# Shaping an antibody against FlbT

A lone tyrosine sits on a helix of the binding site, among leucines, valines and glutamates. The target is the flagellar biosynthesis repressor FlbT from Rhodospirillales, and the binder is an antibody Fv. All structures here are computed, and every verdict on binding is a prediction from a modeled interface, not a measurement.

Target sequence: MPLRLKLKPQEKIVIGNTVIENGSKSATFLIHSKSIILREKDIMQEEQANSPAKRIYYVSLLMYLSGSPEESKVHHPAFRELTRQFQEACPTPRAIELISIIGTRIFNEDFYGALKSARSLIEYEEKVLSEATKG

Starting design: VH: EVQLVESGGVLVKPGGSLKLSCAASGFVIFLLSMSWVRQTPEKRLEWVATINSSDGKTYYTDDVKGRFTVSRDNARNNLFLQMSHLRSEDTGIYYCSRLDHVVNVLFWGRGTTLTVSS VL: DIQMTQSPTSLSVSVGETVTITCRISENINSYLAWYQQKEGKSPQLLVYATSYLIDGVPSRFSGSGSGTQYSLKINSLQSEDFGNYYCQHSTNYLITFGGGTKVEIK

The predicted pose of the binder on its target:
Amino acid sequence: MPLRLKLKPQEKIVIGNTVIENGSKSATFLIHSKSIILREKDIMQEEQANSPAKRIYYVSLLMYLSGSPEESKVHHPAFRELTRQFQEACPTPRAIELISIIGTRIFNEDFYGALKSARSLIEYEEKVLSEATKG
Amino acid sequence: EVQLVESGGVLVKPGGSLKLSCAASGFVIFLLSMSWVRQTPEKRLEWVATINSSDGKTYYTDDVKGRFTVSRDNARNNLFLQMSHLRSEDTGIYYCSRLDHVVNVLFWGRGTTLTVSS
Amino acid sequence: DIQMTQSPTSLSVSVGETVTITCRISENINSYLAWYQQKEGKSPQLLVYATSYLIDGVPSRFSGSGSGTQYSLKINSLQSEDFGNYYCQHSTNYLITFGGGTKVEIK
């Protein structure tokens, strides 16, 4: 079953090893082959990973970019340590839930789903930090 | 399927120049750090150069500074090693590799053989 | 500069013997030491990462250990498919250092 991919006007996306840029109108594509797919918003560089949640996202991204399950598993020790450190610093029910979801998706090799959940962890972290600076 | 396929290795005279290529498939090289590693005829592994994923900074072993340049073509998903002033001690198998800088491991290509001889 | 001293340089052993290869490093590292196996005519392949973790598909007769400045790769009950060259490796700040290699030959 092909992947249905909808692009906004001017949206850039990575498919496999190619970057494409959409024109002035929304477009829909069917991707018949399995490929790495990253929207511009999904890309994080190492220097951008400057918070605990961003580091969890970045390690999850490296797993997604790995070419095989064997290569992705080399990141499991780092992922476990980063998530342990996050939970120790932020032991809220929401943080525990988000980390559990990310871990489950990684274990099931749903790496793109893991990235989406790690984005939610980043948003949660930003909210917590914003509230701490007001208080 | 992730693959790294090197090409361009040939016999070159000392003092010559050569550009090695590495074609990557199954992943996007501009998102990852990439390295060149060579294996001498004595089977020693020697790191040559790295280009990092984020700002494209390049790093070189001392022996090759000023003679070798690592670069990439993001549109074609290729990594390159431009070599000049080649010496007999540059002889070896050159591997393109993906450097995972978080866990500090390498994933290797197939290699291409460079011979520098009169 | 980090220097890595791998020993022994070579081993001639029989199937079923236990082999230990050591890698000594000039400064303490954070246990991000890797071991690679290279069979004749092939590229090196990752065998052990982060000191002691086996890549999937590597037989349990392989084990890695160590800390600080000294690390080891052990092969229990060596099999005929285990001969080849073995290398330790560490990387810091995008700079990569390898041990000198160990040739394991079947007697």

Numbering runs sequentially along each chain, without an antibody scheme. Each round mutates the template, the best design so far, and is compared with it.

## Round 1: heavy-chain Ser54 to Lys

Problem: How does a long, positive side chain fare in CDR-H2?

Solution: The lysine design ranks lower, so the template stays. Serine rests against target Gln45 and hydrogen-bonds to Glu47, whereas the mutant cannot be placed reliably. Despite its complementary charge, lysine may be too long here.

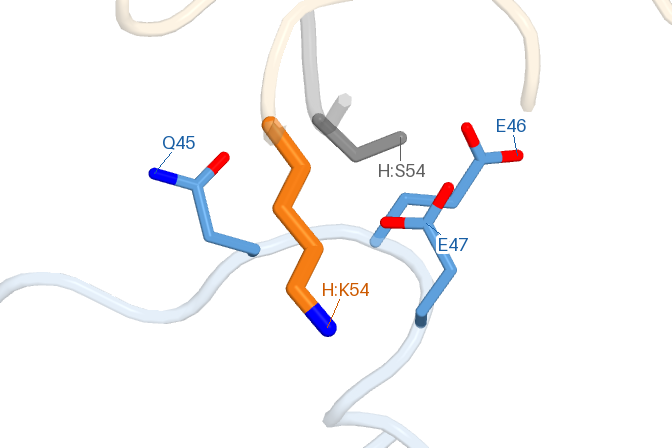
Heavy-chain Ser54 to Lys near target Gln45, Glu46 and Glu47, with the old side chain gray, the new one orange and target residues blue. The close-ups each come from a single predicted structure, whose polar contacts are dashed; the text follows the consensus of the predictions, so the two can differ.

## Round 2: heavy-chain Asn52 to Ser

Problem: What does a smaller polar residue do in CDR-H2?

Solution: It ranks higher and becomes the template. Neither side chain holds a steady target contact, and heavy-chain Leu32 loses its contact with target Leu65. The contacts do not explain the gain.

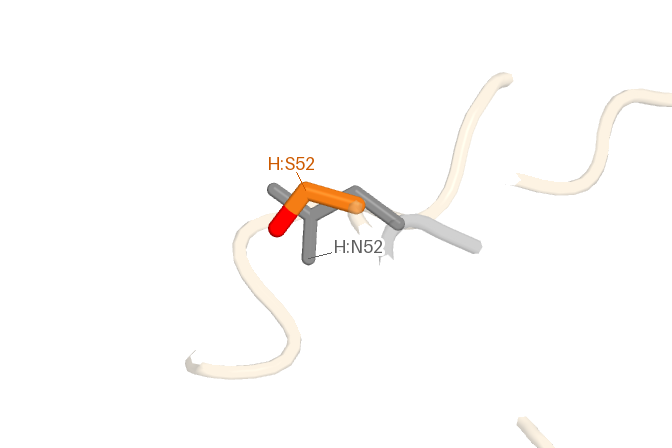
Heavy-chain Asn52 to Ser, with no target residue close enough to draw.

## Round 3: heavy-chain Phe27 to Leu, Arg98 to Asn, Val103 to Tyr; light-chain Tyr49 to Ile

Problem: What follows from changing CDR-H1, CDR-H3 and the light-chain framework together?

Solution: The design ranks far lower and is dropped, its binding geometry uncertain. In the template, heavy-chain Arg98 forms a salt bridge with target Glu71, while heavy-chain Val103 and light-chain Tyr49 both lie against target Val74. Losing the charge or crowding that patch could be responsible.

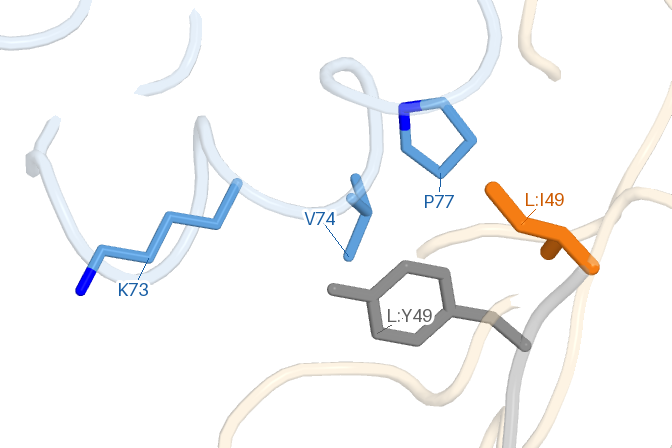
Light-chain Tyr49 to Ile beside target Lys73, Val74 and Pro77.

## Round 4: heavy-chain Phe30 to Leu, Ser54 to Gly, Asp55 to Gly, His101 to Thr

Problem: How do smaller side chains across the heavy-chain loops compare?

Solution: They rank higher, and all four carry forward. Heavy-chain residue 30 shifts from target Val14 and Val19 to Ile43. Heavy-chain Gly54 hydrogen-bonds through its backbone to target Gln45 and Glu47, and Gly55 removes a negative charge beside that glutamate. Heavy-chain Thr101 keeps the histidine's bond to target Glu46. Closer approach with less repulsion is plausible, but no single mutation can take the credit.

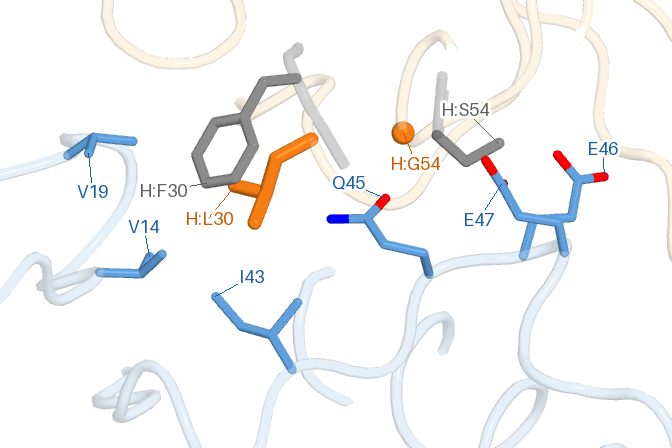
Heavy-chain Phe30 to Leu and Ser54 to Gly, with target Val14, Val19, Ile43, Gln45 and Glu47.

## Round 5: heavy-chain Gly26 to Pro, Leu30 to Arg, Ser33 to Asn; light-chain Tyr94 to Phe

Problem: What happens when CDR-H1 is reworked and CDR-L3 loses a hydroxyl?

Solution: This set ranks far lower and is discarded. Heavy-chain Arg30 only grazes target Ile43, where leucine nestles, and light-chain Phe94 loosens its contact with target Glu46. Heavy-chain Asn33 keeps serine's bond to that glutamate. A charge facing a hydrophobic patch is one possible cost.

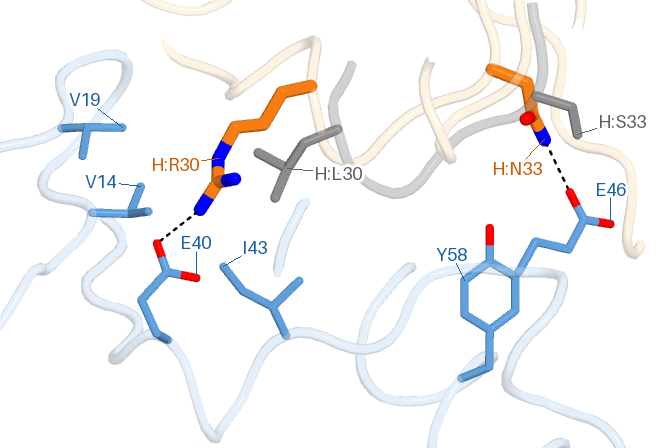
Heavy-chain Leu30 to Arg and Ser33 to Asn near target Val14, Val19, Ile43 and Glu46.

## Round 6: heavy-chain Phe27 to Tyr; light-chain Tyr49 to Ile, Tyr94 to His

Problem: What comes of exchanging these three aromatic residues?

Solution: The design ranks about level, and the template stands. Heavy-chain Tyr27 remains peripheral, light-chain Ile49 still meets target Val74, and light-chain His94 hydrogen-bonds to target Glu46. Heavy-chain Gly54 loses its bond to target Glu47, so gains and losses may cancel.

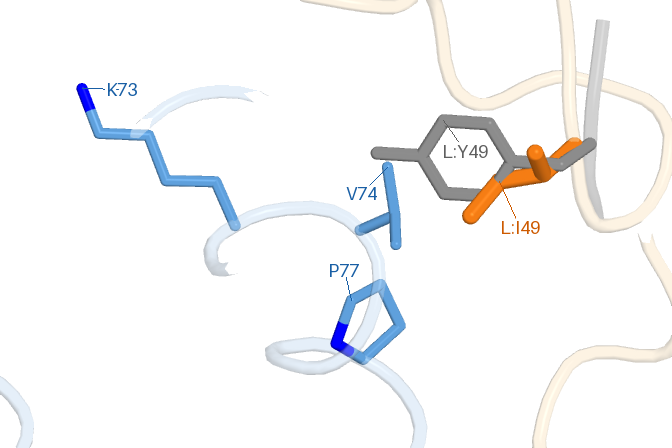
Light-chain Tyr49 to Ile with target Lys73, Val74 and Pro77.

## Round 7: heavy-chain Val28 to Met, Leu31 to Tyr, Arg98 to Ser, Asp100 to Gln

Problem: How does a bulkier CDR-H1 fare with two charges removed from CDR-H3?

Solution: Far lower is where it ranks, and it is set aside without a dependable structure. In the template, heavy-chain Val28 fits against target Val14 and Asn17, and heavy-chain Leu31 against target Leu61 and Leu65. Larger residues may crowd these spots. The mutations also remove the side chains that bond to target Glu71 and His75.

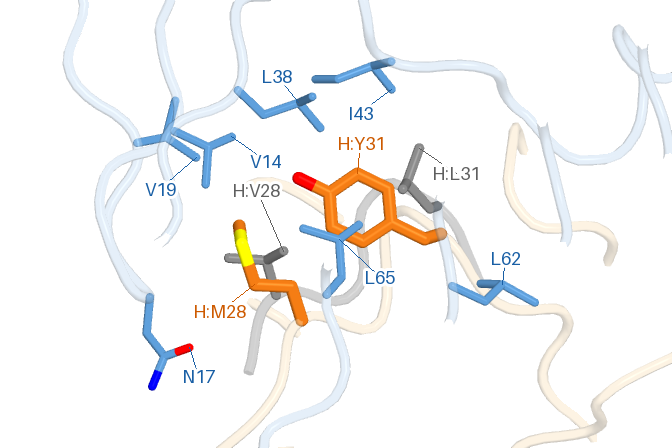
Heavy-chain Leu31 to Tyr and Val28 to Met near target Val14, Asn17, Leu62 and Leu65.

## Round 8: heavy-chain Ser53 to Tyr, Gly55 to Tyr, Asp100 to Asn; light-chain Asp56 to Ile

Problem: What do two tyrosines in CDR-H2 and two fewer aspartates bring?

Solution: The combination ranks far lower and is not kept. The model finds no trustworthy placement. Heavy-chain Ser53 in the template hydrogen-bonds to target Gln45, Glu47 and the Glu46 backbone, an arrangement that large rings probably disrupt. The aspartate mutations may also contribute.

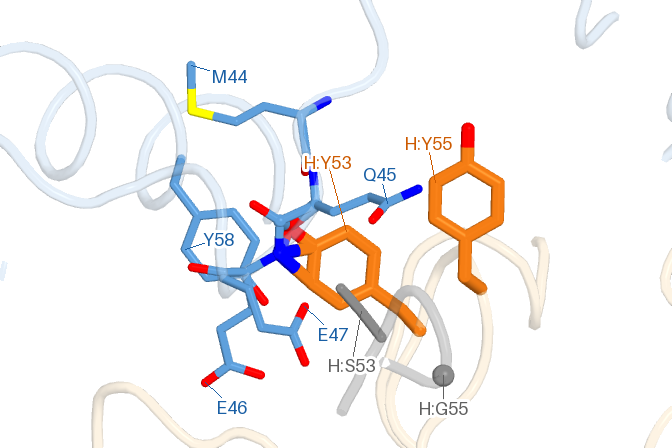
Heavy-chain Ser53 to Tyr and Gly55 to Tyr beside target Gln45, Glu46 and Glu47.

## Round 9: heavy-chain Gly54 to His, Gly56 to Lys, Thr101 to Tyr

Problem: What is the effect of enlarging these CDR-H2 and CDR-H3 residues?

Solution: The design ranks far lower, leaving the template unchanged, and its contacts cannot be read reliably. Heavy-chain Gly54 and Thr101 bond to the target's Gln45–Glu47 stretch in the template, so added bulk may prevent that close approach.

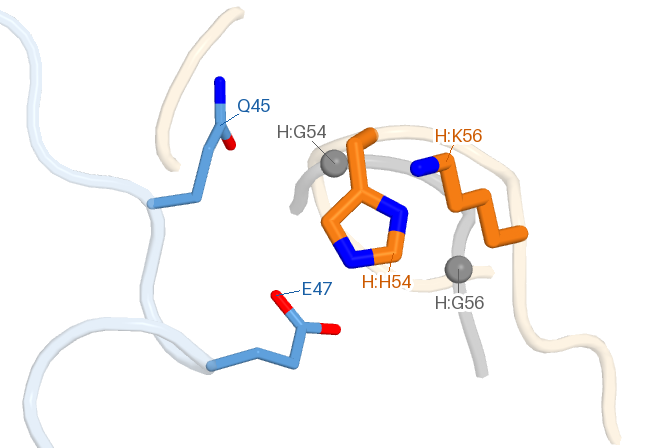
Heavy-chain Gly54 to His and Gly56 to Lys near target Gln45 and Glu47.

## Round 10: heavy-chain Ser33 to Ala, Val103 to Thr; light-chain Tyr32 to Trp

Problem: How does a larger CDR-L1 ring combine with two subtle heavy-chain swaps?

Solution: Together they rank higher and form the new template. Light-chain Trp32 reaches target Pro77 and Ala78, where tyrosine has no steady contact. Heavy-chain Thr103 keeps target His75 but lets go of Val74. Heavy-chain Ala33 cannot retain serine's bond to target Glu46, though heavy-chain Ser53 and light-chain Tyr94 gain bonds there. The tryptophan's added surface may help, but it is not tested alone.

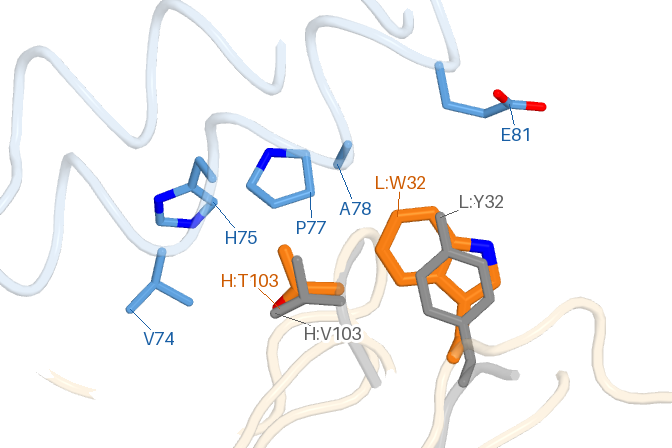
Heavy-chain Val103 to Thr and light-chain Tyr32 to Trp, with target Val74, His75, Pro77 and Ala78.

## Round 11: heavy-chain Leu32 to Tyr

Problem: What does an aromatic ring do at this CDR-H1 position?

Solution: Tyrosine ranks higher and is adopted. Leucine only skims target Glu46, Tyr58 and Leu62, while the ring settles against Leu62. Heavy-chain Leu31 also gains a bond between its backbone and that of target Glu46. The larger residue appears to fill a gap.

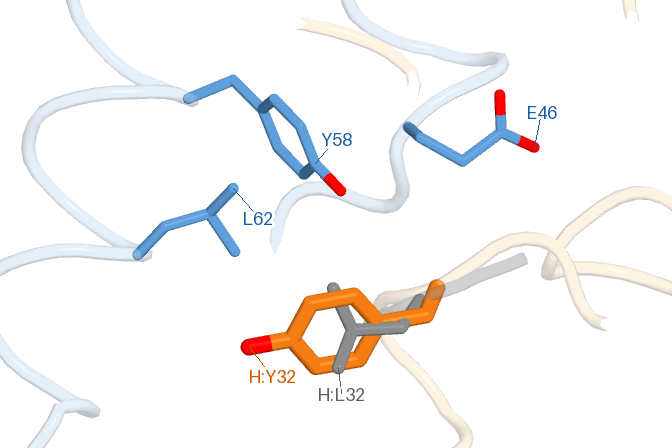
Heavy-chain Leu32 to Tyr among target Glu46, Tyr58 and Leu62.

## Round 12: heavy-chain Ala33 to Gly, Gly54 to Val; light-chain Tyr53 to Asp, Asp56 to Glu

Problem: How does a more acidic CDR-L2 fare alongside two heavy-chain size changes?

Solution: The result ranks far lower and is abandoned. Heavy-chain Gly33 loosens contact with target Glu46, and heavy-chain Val54 trades a backbone bond to target Glu47 for simple contact. Light-chain Asp53 hardly reaches target Pro77, which tyrosine covers. Light-chain Glu56 lacks aspartate's salt bridge to target Lys73. These losses may add up.

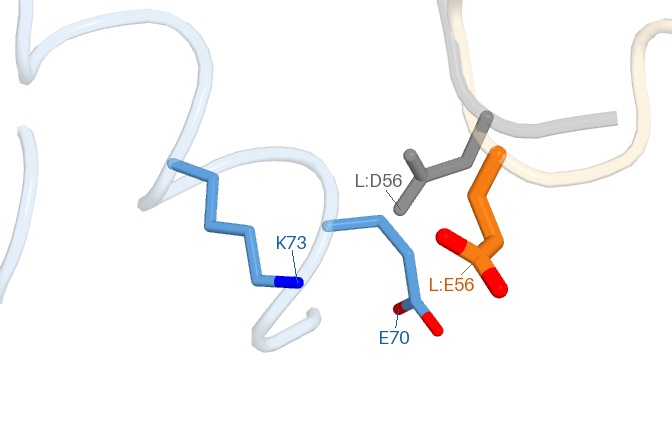
Light-chain Asp56 to Glu near target Glu70 and Lys73.

## Round 13: heavy-chain Leu30 to Ile, Gly54 to Asn; light-chain Ala50 to Ser

Problem: What do modest swaps in CDR-H1, CDR-H2 and CDR-L2 do?

Solution: They rank lower, and the template holds. Heavy-chain Ile30 loses leucine's contact with target Ile43, and light-chain Ser50 stays marginal. Heavy-chain Asn54 bonds to target Glu47 through its side chain instead of its backbone, while the backbone bond between heavy-chain Leu31 and target Glu46 disappears. The loops may sit less snugly.

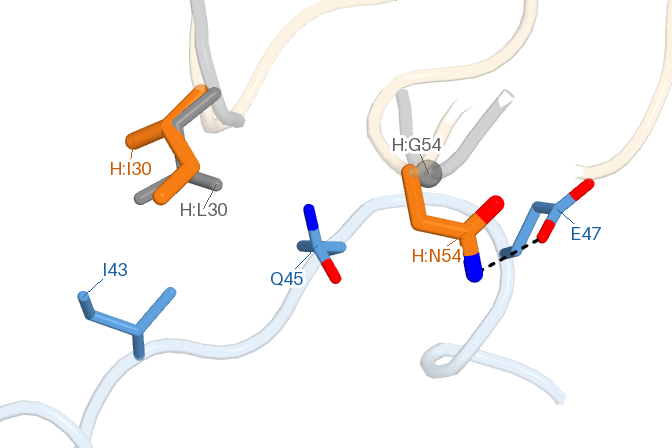
Heavy-chain Leu30 to Ile and Gly54 to Asn, with target Ile43, Gln45 and Glu47.

## Round 14: heavy-chain Gly56 to Lys

Problem: What does this CDR-H2 lysine do by itself?

Solution: It ranks about even and is not adopted. Like glycine, it only brushes target Glu47, and no salt bridge forms. This tolerance suggests that the other mutations account for round 9, although the template differs.

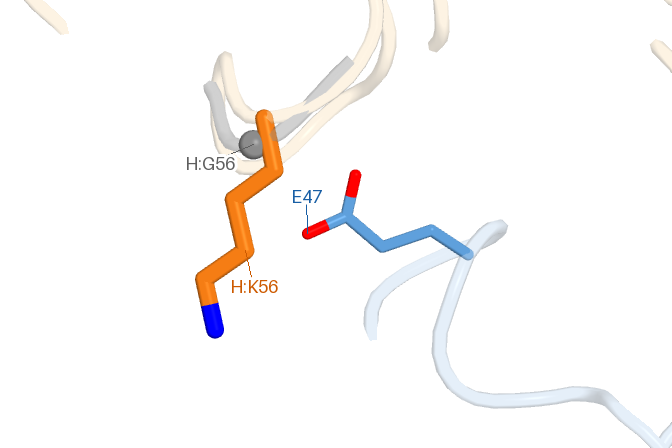
Heavy-chain Gly56 to Lys beside target Glu47.

## Round 15: heavy-chain Ile29 to Phe, Gly56 to Lys, Thr103 to Leu; light-chain Ile55 to Tyr

Problem: How does the same lysine fare with three larger, mostly nonpolar residues?

Solution: This design ranks higher, and all four mutations enter the template. Heavy-chain Leu103 lies against target Val74 and His75, as threonine does by this stage, and light-chain Tyr55 firms up a faint contact with target Val74. Heavy-chain Lys56 now leans on target Glu47, while heavy-chain Phe29 makes no steady target contact. Fuller coverage of the valine is a plausible contributor.

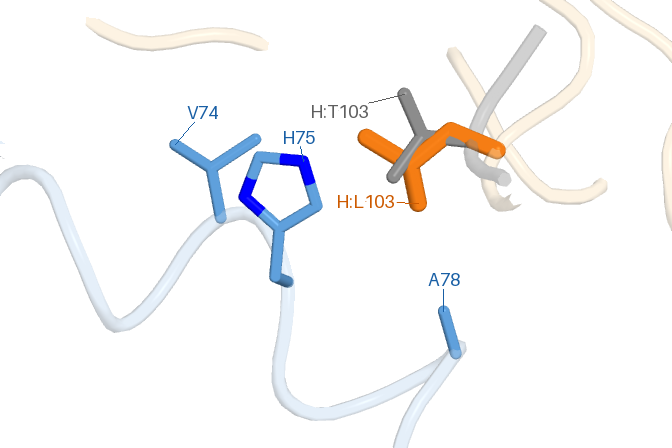
Heavy-chain Thr103 to Leu with target Val74, His75 and Ala78.

## Round 16: heavy-chain Ser53 to Ile

Problem: What happens with a branched, nonpolar residue at this CDR-H2 position?

Solution: Isoleucine ranks far lower and is rejected, with no credible placement. Serine hydrogen-bonds to the target's Glu46 side chain and to the backbones of Glu46 and Glu47. Isoleucine lacks the hydroxyl and adds bulk, and both probably matter.

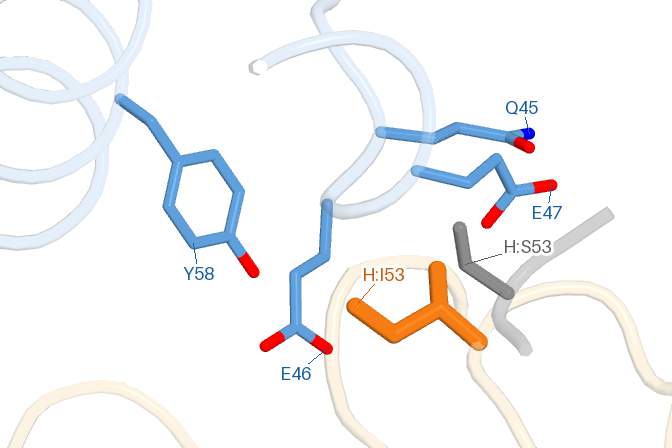
Heavy-chain Ser53 to Ile near target Gln45, Glu46, Glu47 and Tyr58.

## What FlbT wants from a binder

The round 15 design is the overall best. It ranks far higher than the start, and its modeled interface is confident.

Final design: VH: EVQLVESGGVLVKPGGSLKLSCAASGFVFLLYAMSWVRQTPEKRLEWVATISSGGKKTYYTDDVKGRFTVSRDNARNNLFLQMSHLRSEDTGIYYCSRLDTVLNVLFWGRGTTLTVSS VL: DIQMTQSPTSLSVSVGETVTITCRISENINSWLAWYQQKEGKSPQLLVYATSYLYDGVPSRFSGSGSGTQYSLKINSLQSEDFGNYYCQHSTNYLITFGGGTKVEIK

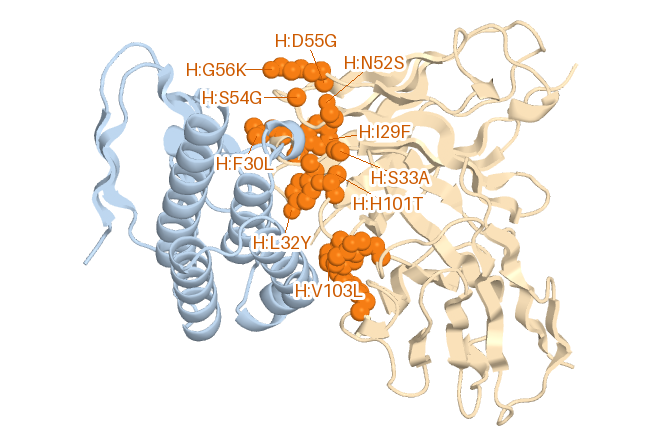
The final complex, with the target pale blue, the binder pale orange and side chains that differ from the start as orange spheres.

At the target's Gln45–Glu47 stretch, the predictions favor small residues and close hydrogen bonding. Heavy-chain Ser53 has the clearest support, joined by Ser52, Gly54 and the backbones of Leu30 and Leu31. Light-chain Tyr94 adds a bond to target Glu46.

Elsewhere they favor hydrophobic and aromatic cover. Heavy-chain Val28 and Leu30 meet target Val14 and Val19, heavy-chain Tyr32 meets target Leu62, and heavy-chain Val102 meets target Tyr58. Heavy-chain Leu103 and light-chain Tyr49 and Tyr55 surround target Val74, while light-chain Tyr53 and Trp32 cover target Pro77 and Ala78. Heavy-chain Asp100 supplies a polar partner for target His75.

The predictions argue against larger side chains at heavy-chain positions 53 and 54. More tentatively, since these come only in combinations, they disfavor charge at heavy-chain 30 or light-chain 53, and replacing heavy-chain Arg98 or Asp100.